A helical minibinder on a GIY-YIG domain, mutation by mutation

How does a small helical protein hold a surface that is greasy in one place and charged in the next? That is the chemical problem posed by this site on a GIY-YIG domain-containing protein from Paenibacillus. Oily and aromatic side chains call for close, water-excluding contact, while the acids and bases around them call for partners of opposite charge. Structures and outcomes alike are computed here: nothing was tested in the laboratory, and every effect on binding is a model's prediction.

The target's sequence: MSINNTTYTFDQIVDEVAPIKYNELQQSQAYSVSHFGVKNQGEKFLIKELGLPFQSDFKGLYVFYEDDKPIYVGISKNVLKRLRQHVKCEKQNESSLAYLLTLEHAKQNNISIPVETRANRMKNKRFYKLFNSTVRKRLLKMKVKFIEIDCDVTLYLSEVYFAMQLNTDKFNSFETH

The 73-residue binder at the start: MSEIKKKLRKNVEKVFLGFLLFGIPKEELLELFKQIGVEFTEEEVEELEKKFINAKIKEGDPEEKREEILEEQ

The two are predicted to dock like this:
């Protein structure tokens, strides 16, 4: 396994490259998350349906928006595949966002959350139902923006940069103090 | 600018861990980060290795494991 890297330094990424990519995302089109929740529709179909300027799935960064507010920054070597995973809400490890929204929903509604691992919480029938139904419905009402970032170092650092600039710390656990 | 860099620098360990989960050898990563201007202390490296060992036992592919670990922060 190798890293796709450029010659950019940390300073160059933070001062120049990430801000350029941030502006690109801010100017990009938002898409309904519901597009990614349709069964039996793969990445090539989505590229054509959404008119994306790619030949195949791509490496990049994405941001989920709820009511026009950015709430979650993610990255993937296969953005379209990852977006589909997030909205499936079938397995515990497929969506950190869906899991975190389930925790939030349970807390806000005084629903008891088992003091257990994430995997064991997902075995709880009540918790799983919130994840698979209530939270999935919430996700499907969201919008998503995404951009291509092919350099691995730039991509990983941009995740932190975007989370800080968009103030998504409620669902993106980066050290900001 | 300095403030943003300080905050991102605190999170570079999470970037390093992500690459470890994708199977990049520690020594290769240390050299890569040095080339981009980031060095880690021996204590930081030891802590990262502990997190990596704990992460290997989790289910999922490297991206899923990385995301779960970030949730725990």
């Amino acid at each position: 396994m190798s890293i796709n890297n450029t010659t950019y330094t940390f300073d160059q990424i933070v001062d120049e490259v990430a801000p350029i990519k941030y502006n690109e995302l801010q100017q990009s089109q938002a898409y309904s998350v519901s597009h990614f929740g349709v069964k039996n529709q793969g990445e090539k179909f989505l590229i054509k349906e959404l008119g994306l300027p790619f030949q195949s799935d791509f490496k990049g960064l994405y941001v989920f928006y709820e009511d026009d507010k950015p709430i979650y920054v993610g990255i993937s070597k296969n953005v379209l595949k990852r977006l589909r995973q997030h909205v499936k809400c079938e397995k515990q490890n497929e969506s950190s966002l869906a899991y975190l929204l389930t925790l939030e929903h349970a807390k806000q509604n005084n629903i008891s959350i088992p003091v257990e691992t994430r995997a064991n919480r997902m075995k709880n029938k009540r918790f799983y139902k919130l994840f698979n139904s209530t939270v999935r419905k919430r996700l499907l009402k969201m919008k998503v923006k995404f951009i291509e970032i092919d350099c691995d170092v730039t991509l990983y650092l941009s995740e932190v940069y975007f989370a800080m600039q968009l103030n998504t710390d409620k669902f993106n656990s980066f050290e900001t103090h | 600018m300095s403030e943003i860099k300080k905050k991102l620098r605190k999170n570079v360990e999470k970037v390093f861990l992500g690459f470890l989960l994708f199977g990049i050898p520690k020594e290769e990563l240390l050299e890569l980060f040095k080339q981009i201007g980031v060095e880690f202390t021996e204590e930081e490296v030891e802590e990262l290795e502990k997190k990596f060992i704990n992460a290997k036992i989790k289910e999922g592919d490297p991206e899923e494991k990385r995301e779960e670990i970030l949730e725990e922060q």

Where do the two proteins meet? In the starting model, the binder's first helix lies over the target's F10, V14, Y156, V160, Y161 and M164, with its K5 forming salt bridges to the target's D11 and D15. The binder's last helix is more polar: its E67 pairs with the target's R82, its E71 with R118, and its R66 with E159. Each mutant below carries one mutation and is compared with the running best, which at first is this starting design.

What happens with K7R, on the first helix, where the binder's K7 touches the target's M164 and T176?

The mutant is expected to bind about as well as the running best, which stays unchanged. R7 keeps the contact with M164 but loses the one with T176. Both side chains are long and positively charged, which probably explains the small effect.

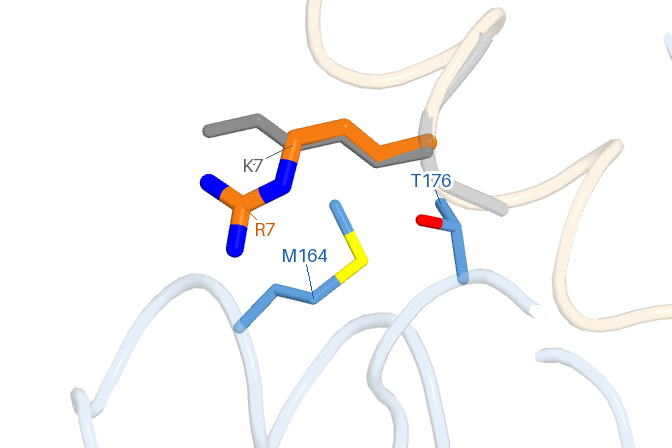
K7R in close-up, with the old side chain gray, the new one orange and the target's M164 and T176 blue. These views use one predicted model apiece and draw its polar contacts as dashes; a bond that most other predictions lack is treated as absent in the text.

Can the second helix take I36V? The binder's I36 rests against the target's T9, and its backbone hydrogen-bonds with the backbone of F10.

This mutant is expected to be a far weaker binder, so I36 stays. V36 touches F10 instead, and both the T9 contact and the backbone hydrogen bond are gone. Valine is smaller than isoleucine, so it may fill this spot less well.

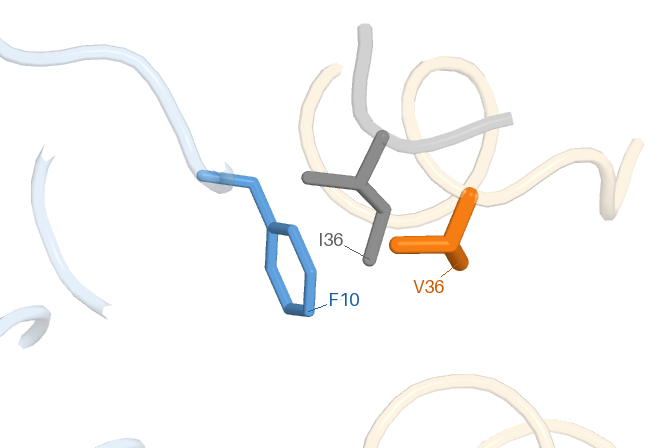
I36V, with the old binder laid onto the new pose, beside the target's F10.

What does K10R do on the first helix? The binder's K10 lies against the target's H177 and hydrogen-bonds to its backbone.

It ranks level with the running best and is not carried forward. R10 keeps the hydrogen bond to the backbone of H177 and adds a salt bridge with the target's E175. Since both residues are positively charged, either can probably serve beside that acid; the extra salt bridge brings no predicted gain.

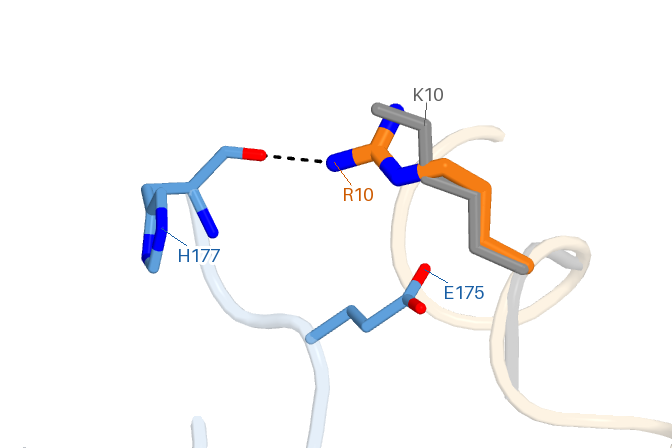
K10R in close-up, with the target's E175 and H177.

And N11I, one residue along? The binder's N11 touches the target's V160, F174 and E175, and its side chain hydrogen-bonds to the backbone of E175.

The mutant ranks far lower, and N11 is kept. The model offers no pose reliable enough to show what I11 would touch. Isoleucine's side chain cannot form hydrogen bonds, so losing that polar link is a plausible part of the cost.

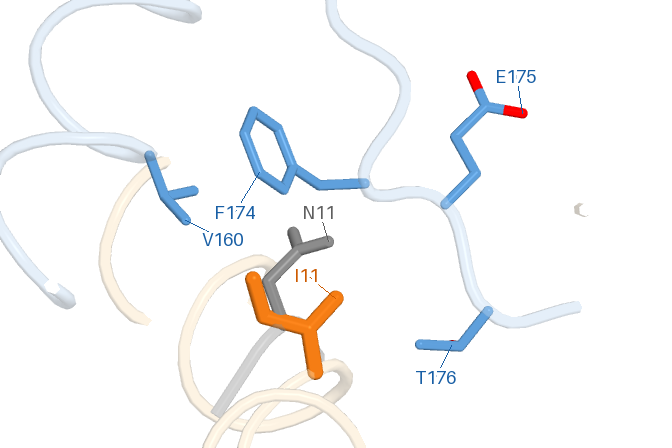
N11I in close-up, with the target's V160, F174, E175 and T176.

What if the last helix takes E71P? The binder's E71 hydrogen-bonds to the target's S96, pairs with R118, and lies against Y99 and L100.

This mutant is expected to be a weaker binder, and the running best stands. P71 keeps no lasting contact with the target. Proline has neither a charge nor a polar side chain, so it can replace neither the salt bridge nor the hydrogen bond, which probably contributes to the drop.

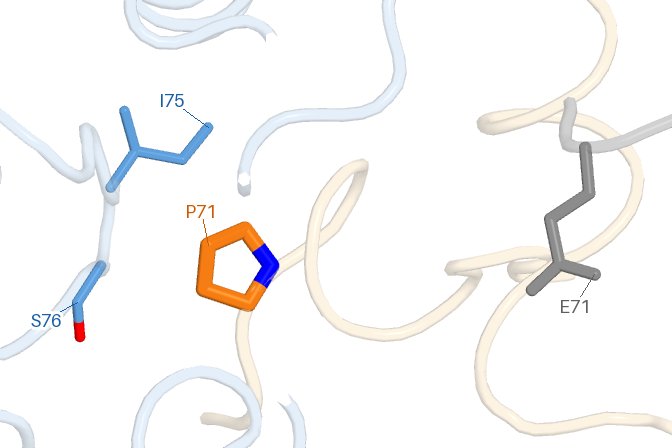
E71P, with the old binder laid onto the new pose, beside the target's I75 and S76.

Does K14R suit the first helix, where the binder's K14 lies against the target's F174?

A far weaker binder is expected, so K14 remains. No trustworthy pose emerges for R14, and its contacts cannot be read. The positive charge is kept, so charge alone does not account for the fall; the contacts leave it unexplained.

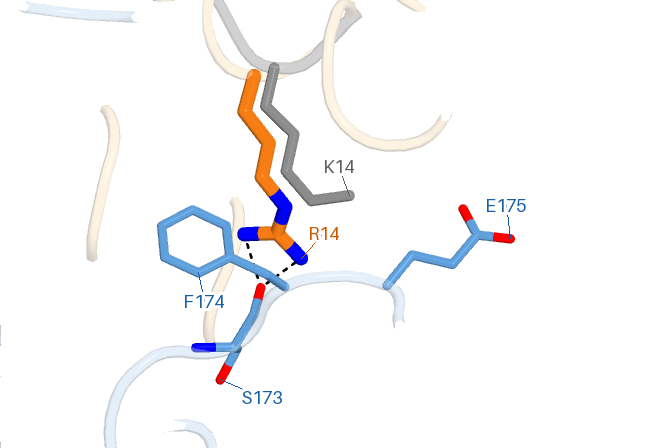
K14R in close-up, with the target's S173, F174 and E175.

What follows from E67D on the last helix, where the binder's E67 forms a salt bridge with the target's R82?

The mutant ranks lower, and E67 is retained. D67 hydrogen-bonds to the target's S173 instead of pairing with R82. The whole pose also shifts, and the binder's K5 loses its salt bridge with D15. Aspartate has the same charge on a shorter side chain, so reach may be the difficulty.

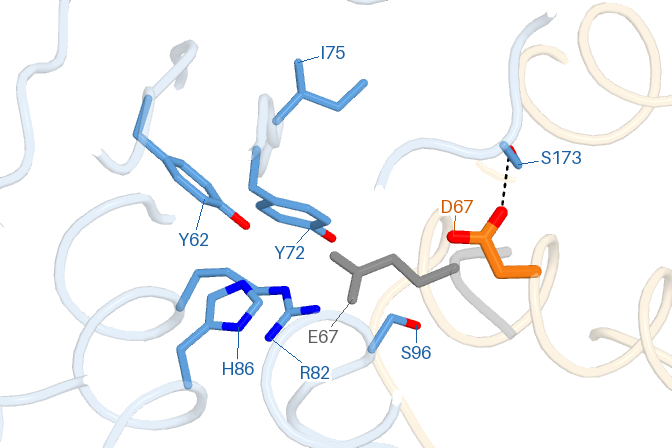
E67D in close-up, with the target's Y62, Y72, I75, R82, H86, S96 and S173.

Back at position 71, what about E71Q? The residue being replaced is again the glutamate that meets the target's S96, Y99, L100 and R118.

Here the prediction is a near tie, and the running best is unchanged. Q71 keeps the hydrogen bond to S96 and the contact with L100, but gives up the salt bridge with R118. Elsewhere, the binder's E64 gains a salt bridge with R82, while L70 loses its contact with F174. Glutamine is polar and close in size to glutamate, which may be why it is tolerated where proline is not.

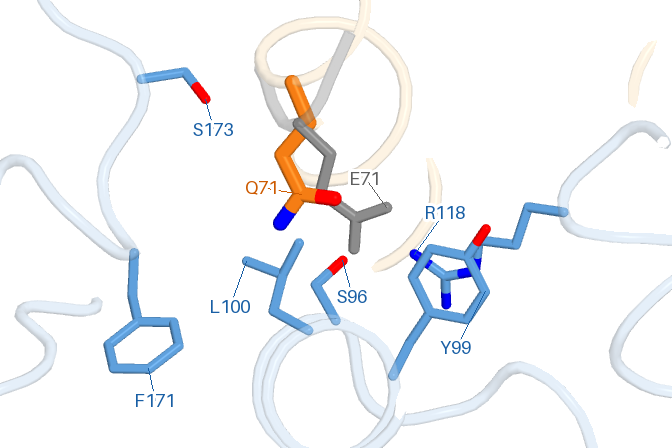
E71Q in close-up, with the target's S96, Y99, L100, R118, F171 and S173.

Does K26Y matter, given that the binder's K26, on the second helix, makes no lasting contact with the target?

It is expected to be a far weaker binder, and K26 stays. The model settles on no dependable pose for Y26. With no contact to lose at this position, the interface does not explain the result.

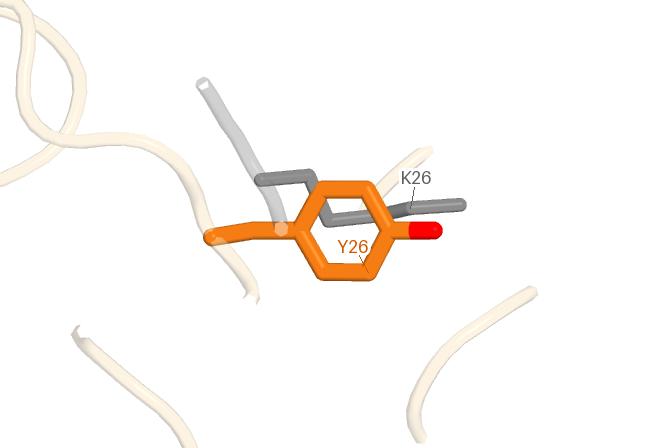
K26Y in close-up, where no target residue is close enough to be drawn.

What does L8F do in the greasy middle of the first helix? The binder's L8 touches the target's F10, V14, V160, Y161 and M164.

The mutant ranks about even with the running best, so L8 is kept. F8 touches only L157 and V160, and the pose shifts: the binder's I4 now reaches F10 and V14, while K5 loses its salt bridge with D15. Phenylalanine is bulkier but still greasy, so the site may accept it by rearranging.

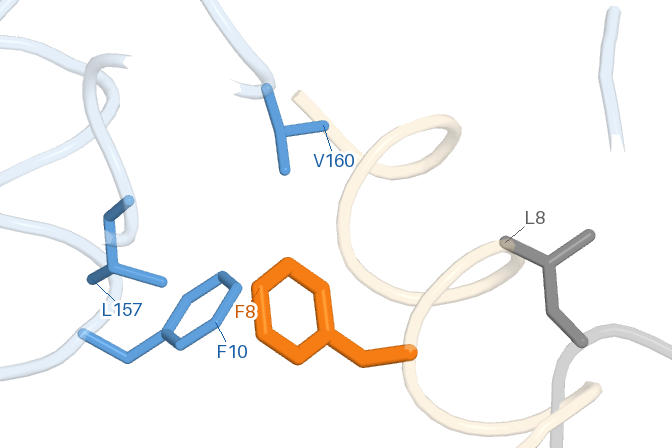
L8F, with the old binder laid onto the new pose, beside the target's F10, L157 and V160.

How does L70D fare on the last helix, where the binder's L70 lies against the target's F174?

It ranks far lower, and the leucine remains. D70 has no pose firm enough to interpret. A negative charge is a poor replacement for a greasy side chain beside an aromatic ring, a likely though unproven reason.

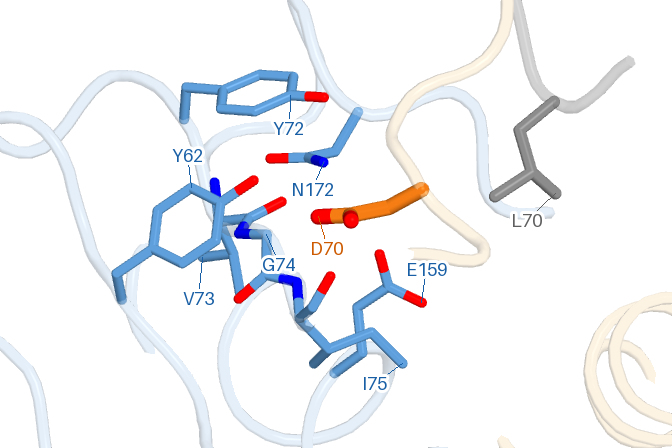
L70D, laid onto the earlier design's pose, beside the target's Y62, Y72, V73, G74, I75, E159 and N172.

What about E63K on the same helix? The binder's E63 hydrogen-bonds to the target's S76 and to the backbone of K77.

This mutant is expected to be a far weaker binder, and E63 is kept. Again the model gives no contacts that can be relied on. Lysine reverses the charge, and a positive side chain near the target's K77 may be unwelcome.

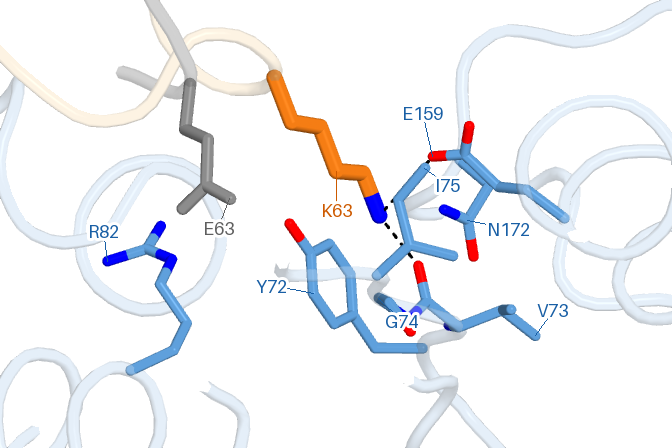
E63K in close-up, with the target's Y72, V73, G74, I75, R82, E159 and N172.

Position 8 returns with L8V. What changes when the leucine touching F10, V14, V160, Y161 and M164 becomes a valine?

The mutant is expected to be a far stronger binder and becomes the running best, so V8 is carried forward. V8 still touches F10, V14, V160 and Y161. It gives up M164, which the binder's I4 now meets, while R9 gains F10 and F22 gains Y156. A smaller greasy side chain may fit this crowded patch better.

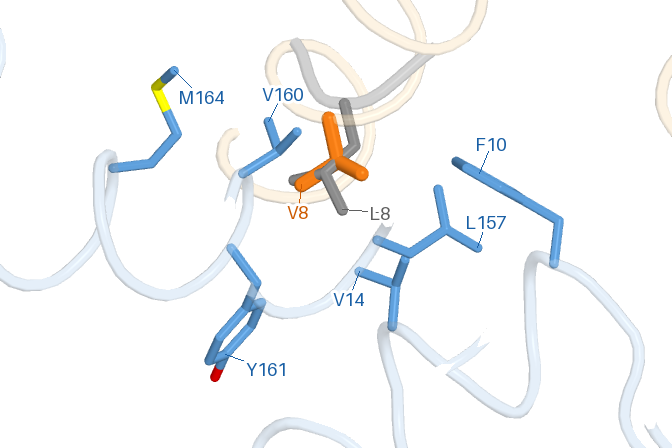
L8V in close-up, with the target's F10, V14, L157, V160, Y161 and M164.

With V8 in place, what does I24N do in the loop after the first helix? The binder's I24 lies against the target's M1, S2 and I3.

No real change in binding is predicted, and I24 stays. N24 keeps M1 and forms hydrogen bonds to the side chain and backbone of S2, but the binder's L70 loses its contact with F174. Polar links may be making up for the lost greasy contact with I3.

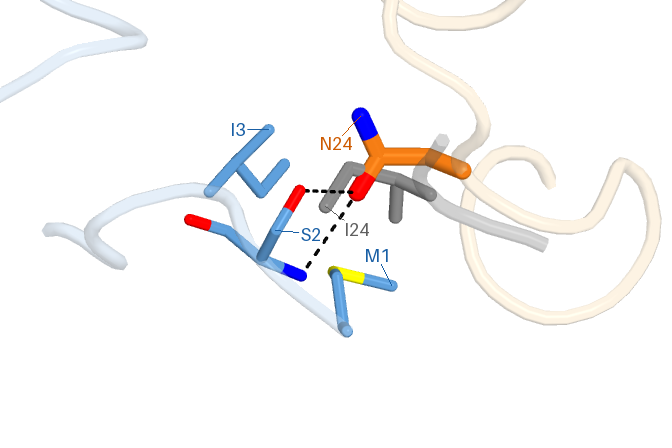
I24N in close-up, with the target's M1, S2 and I3.

Can F19Y be accommodated near the end of the first helix? The binder's F19 touches the target's I3, D152, V153 and Y156.

The mutant ranks far lower than the running best, and F19 is retained. Y19 keeps only Y156, although the binder's L32 picks up V153 and its E64 gains a salt bridge with R82. Tyrosine adds a polar hydroxyl to the ring, which may sit badly in this largely greasy spot.

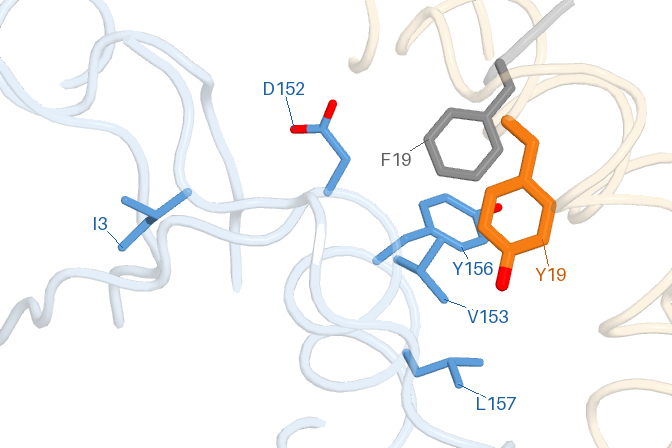
F19Y in close-up, with the target's I3, D152, V153, Y156 and L157.

What of E13K, on the first helix, where the binder's E13 has no lasting contact with the target?

It is expected to be a stronger binder, and K13 joins V8 in the running best. K13 makes no lasting contact either. Nearby, K14 gains a hydrogen bond to the backbone of S173 and V15 reaches L157, but the binder's K7 loses T176 and F22 loses Y156. These mixed changes do not clearly explain the gain.

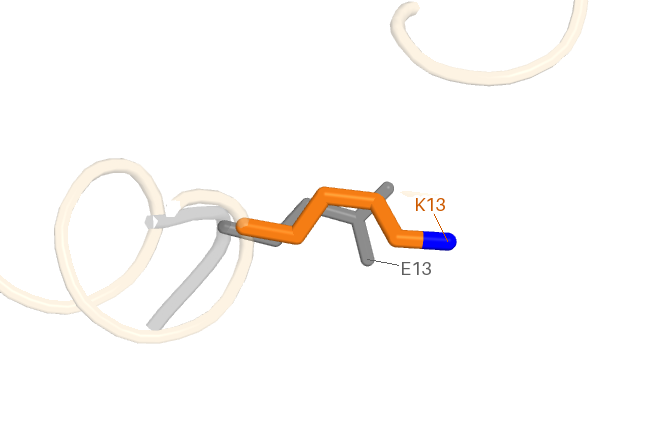
E13K in close-up, where no target residue is close enough to be drawn.

And I24V, back in the loop, where the binder's I24 still meets the target's M1, S2 and I3?

It is expected to bind about as well as the running best, which keeps I24. V24 makes only slight contact with M1 and I3. Valine is greasy but smaller, so some contact is lost, apparently at little cost.

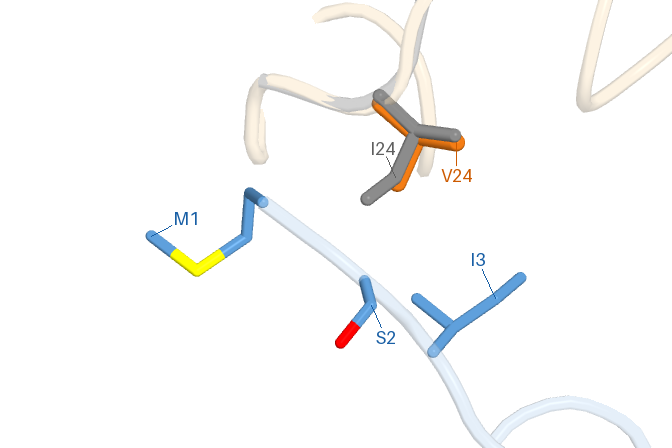
I24V in close-up, with the target's M1, S2 and I3.

Which design stands at the end? It is the one carrying L8V/E13K, and it is expected to be a far stronger binder than the starting design.

The final binder's sequence: MSEIKKKVRKNVKKVFLGFLLFGIPKEELLELFKQIGVEFTEEEVEELEKKFINAKIKEGDPEEKREEILEEQ

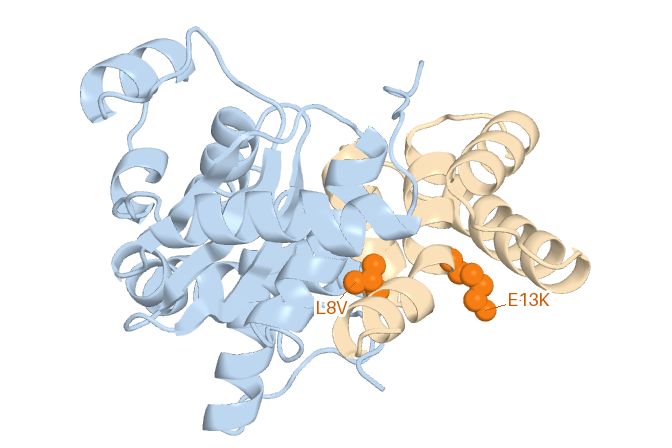
The whole final complex, with the target pale blue, the binder pale orange and the side chains that differ from the start as orange spheres.

What, then, does this target want from a binder? The predictions favor a first helix with a greasy face over F10, V14, Y156, V160 and Y161. At position 8, a compact valine is preferred to leucine or phenylalanine. Position 19 favors phenylalanine over tyrosine, and position 36, beside T9 and F10, favors isoleucine over valine. Smaller is therefore not better everywhere.

Around that greasy core, the predictions favor matched polar partners. N11 is best kept for its link to E175. Positions 7 and 10 accept either lysine or arginine, but position 14 favors lysine, for reasons the contacts do not show. On the last helix, E63 suits S76 and K77, and E67 suits R82 better than the shorter aspartate does. Position 71 seems to need a polar side chain more than a charge, since glutamine holds up and proline does not. L70 should not become an acid.

The loop at position 24 is forgiving: isoleucine, valine and asparagine are predicted to do about equally well. Positions 13 and 26 carry a caution, because mutations there shift the predictions without any direct contact to explain why. Lysine is favored at both, over glutamate at 13 and over tyrosine at 26. What to avoid, on this evidence, is a charge in a greasy contact, a lost polar partner, or the assumption that a residue away from the interface is free to change.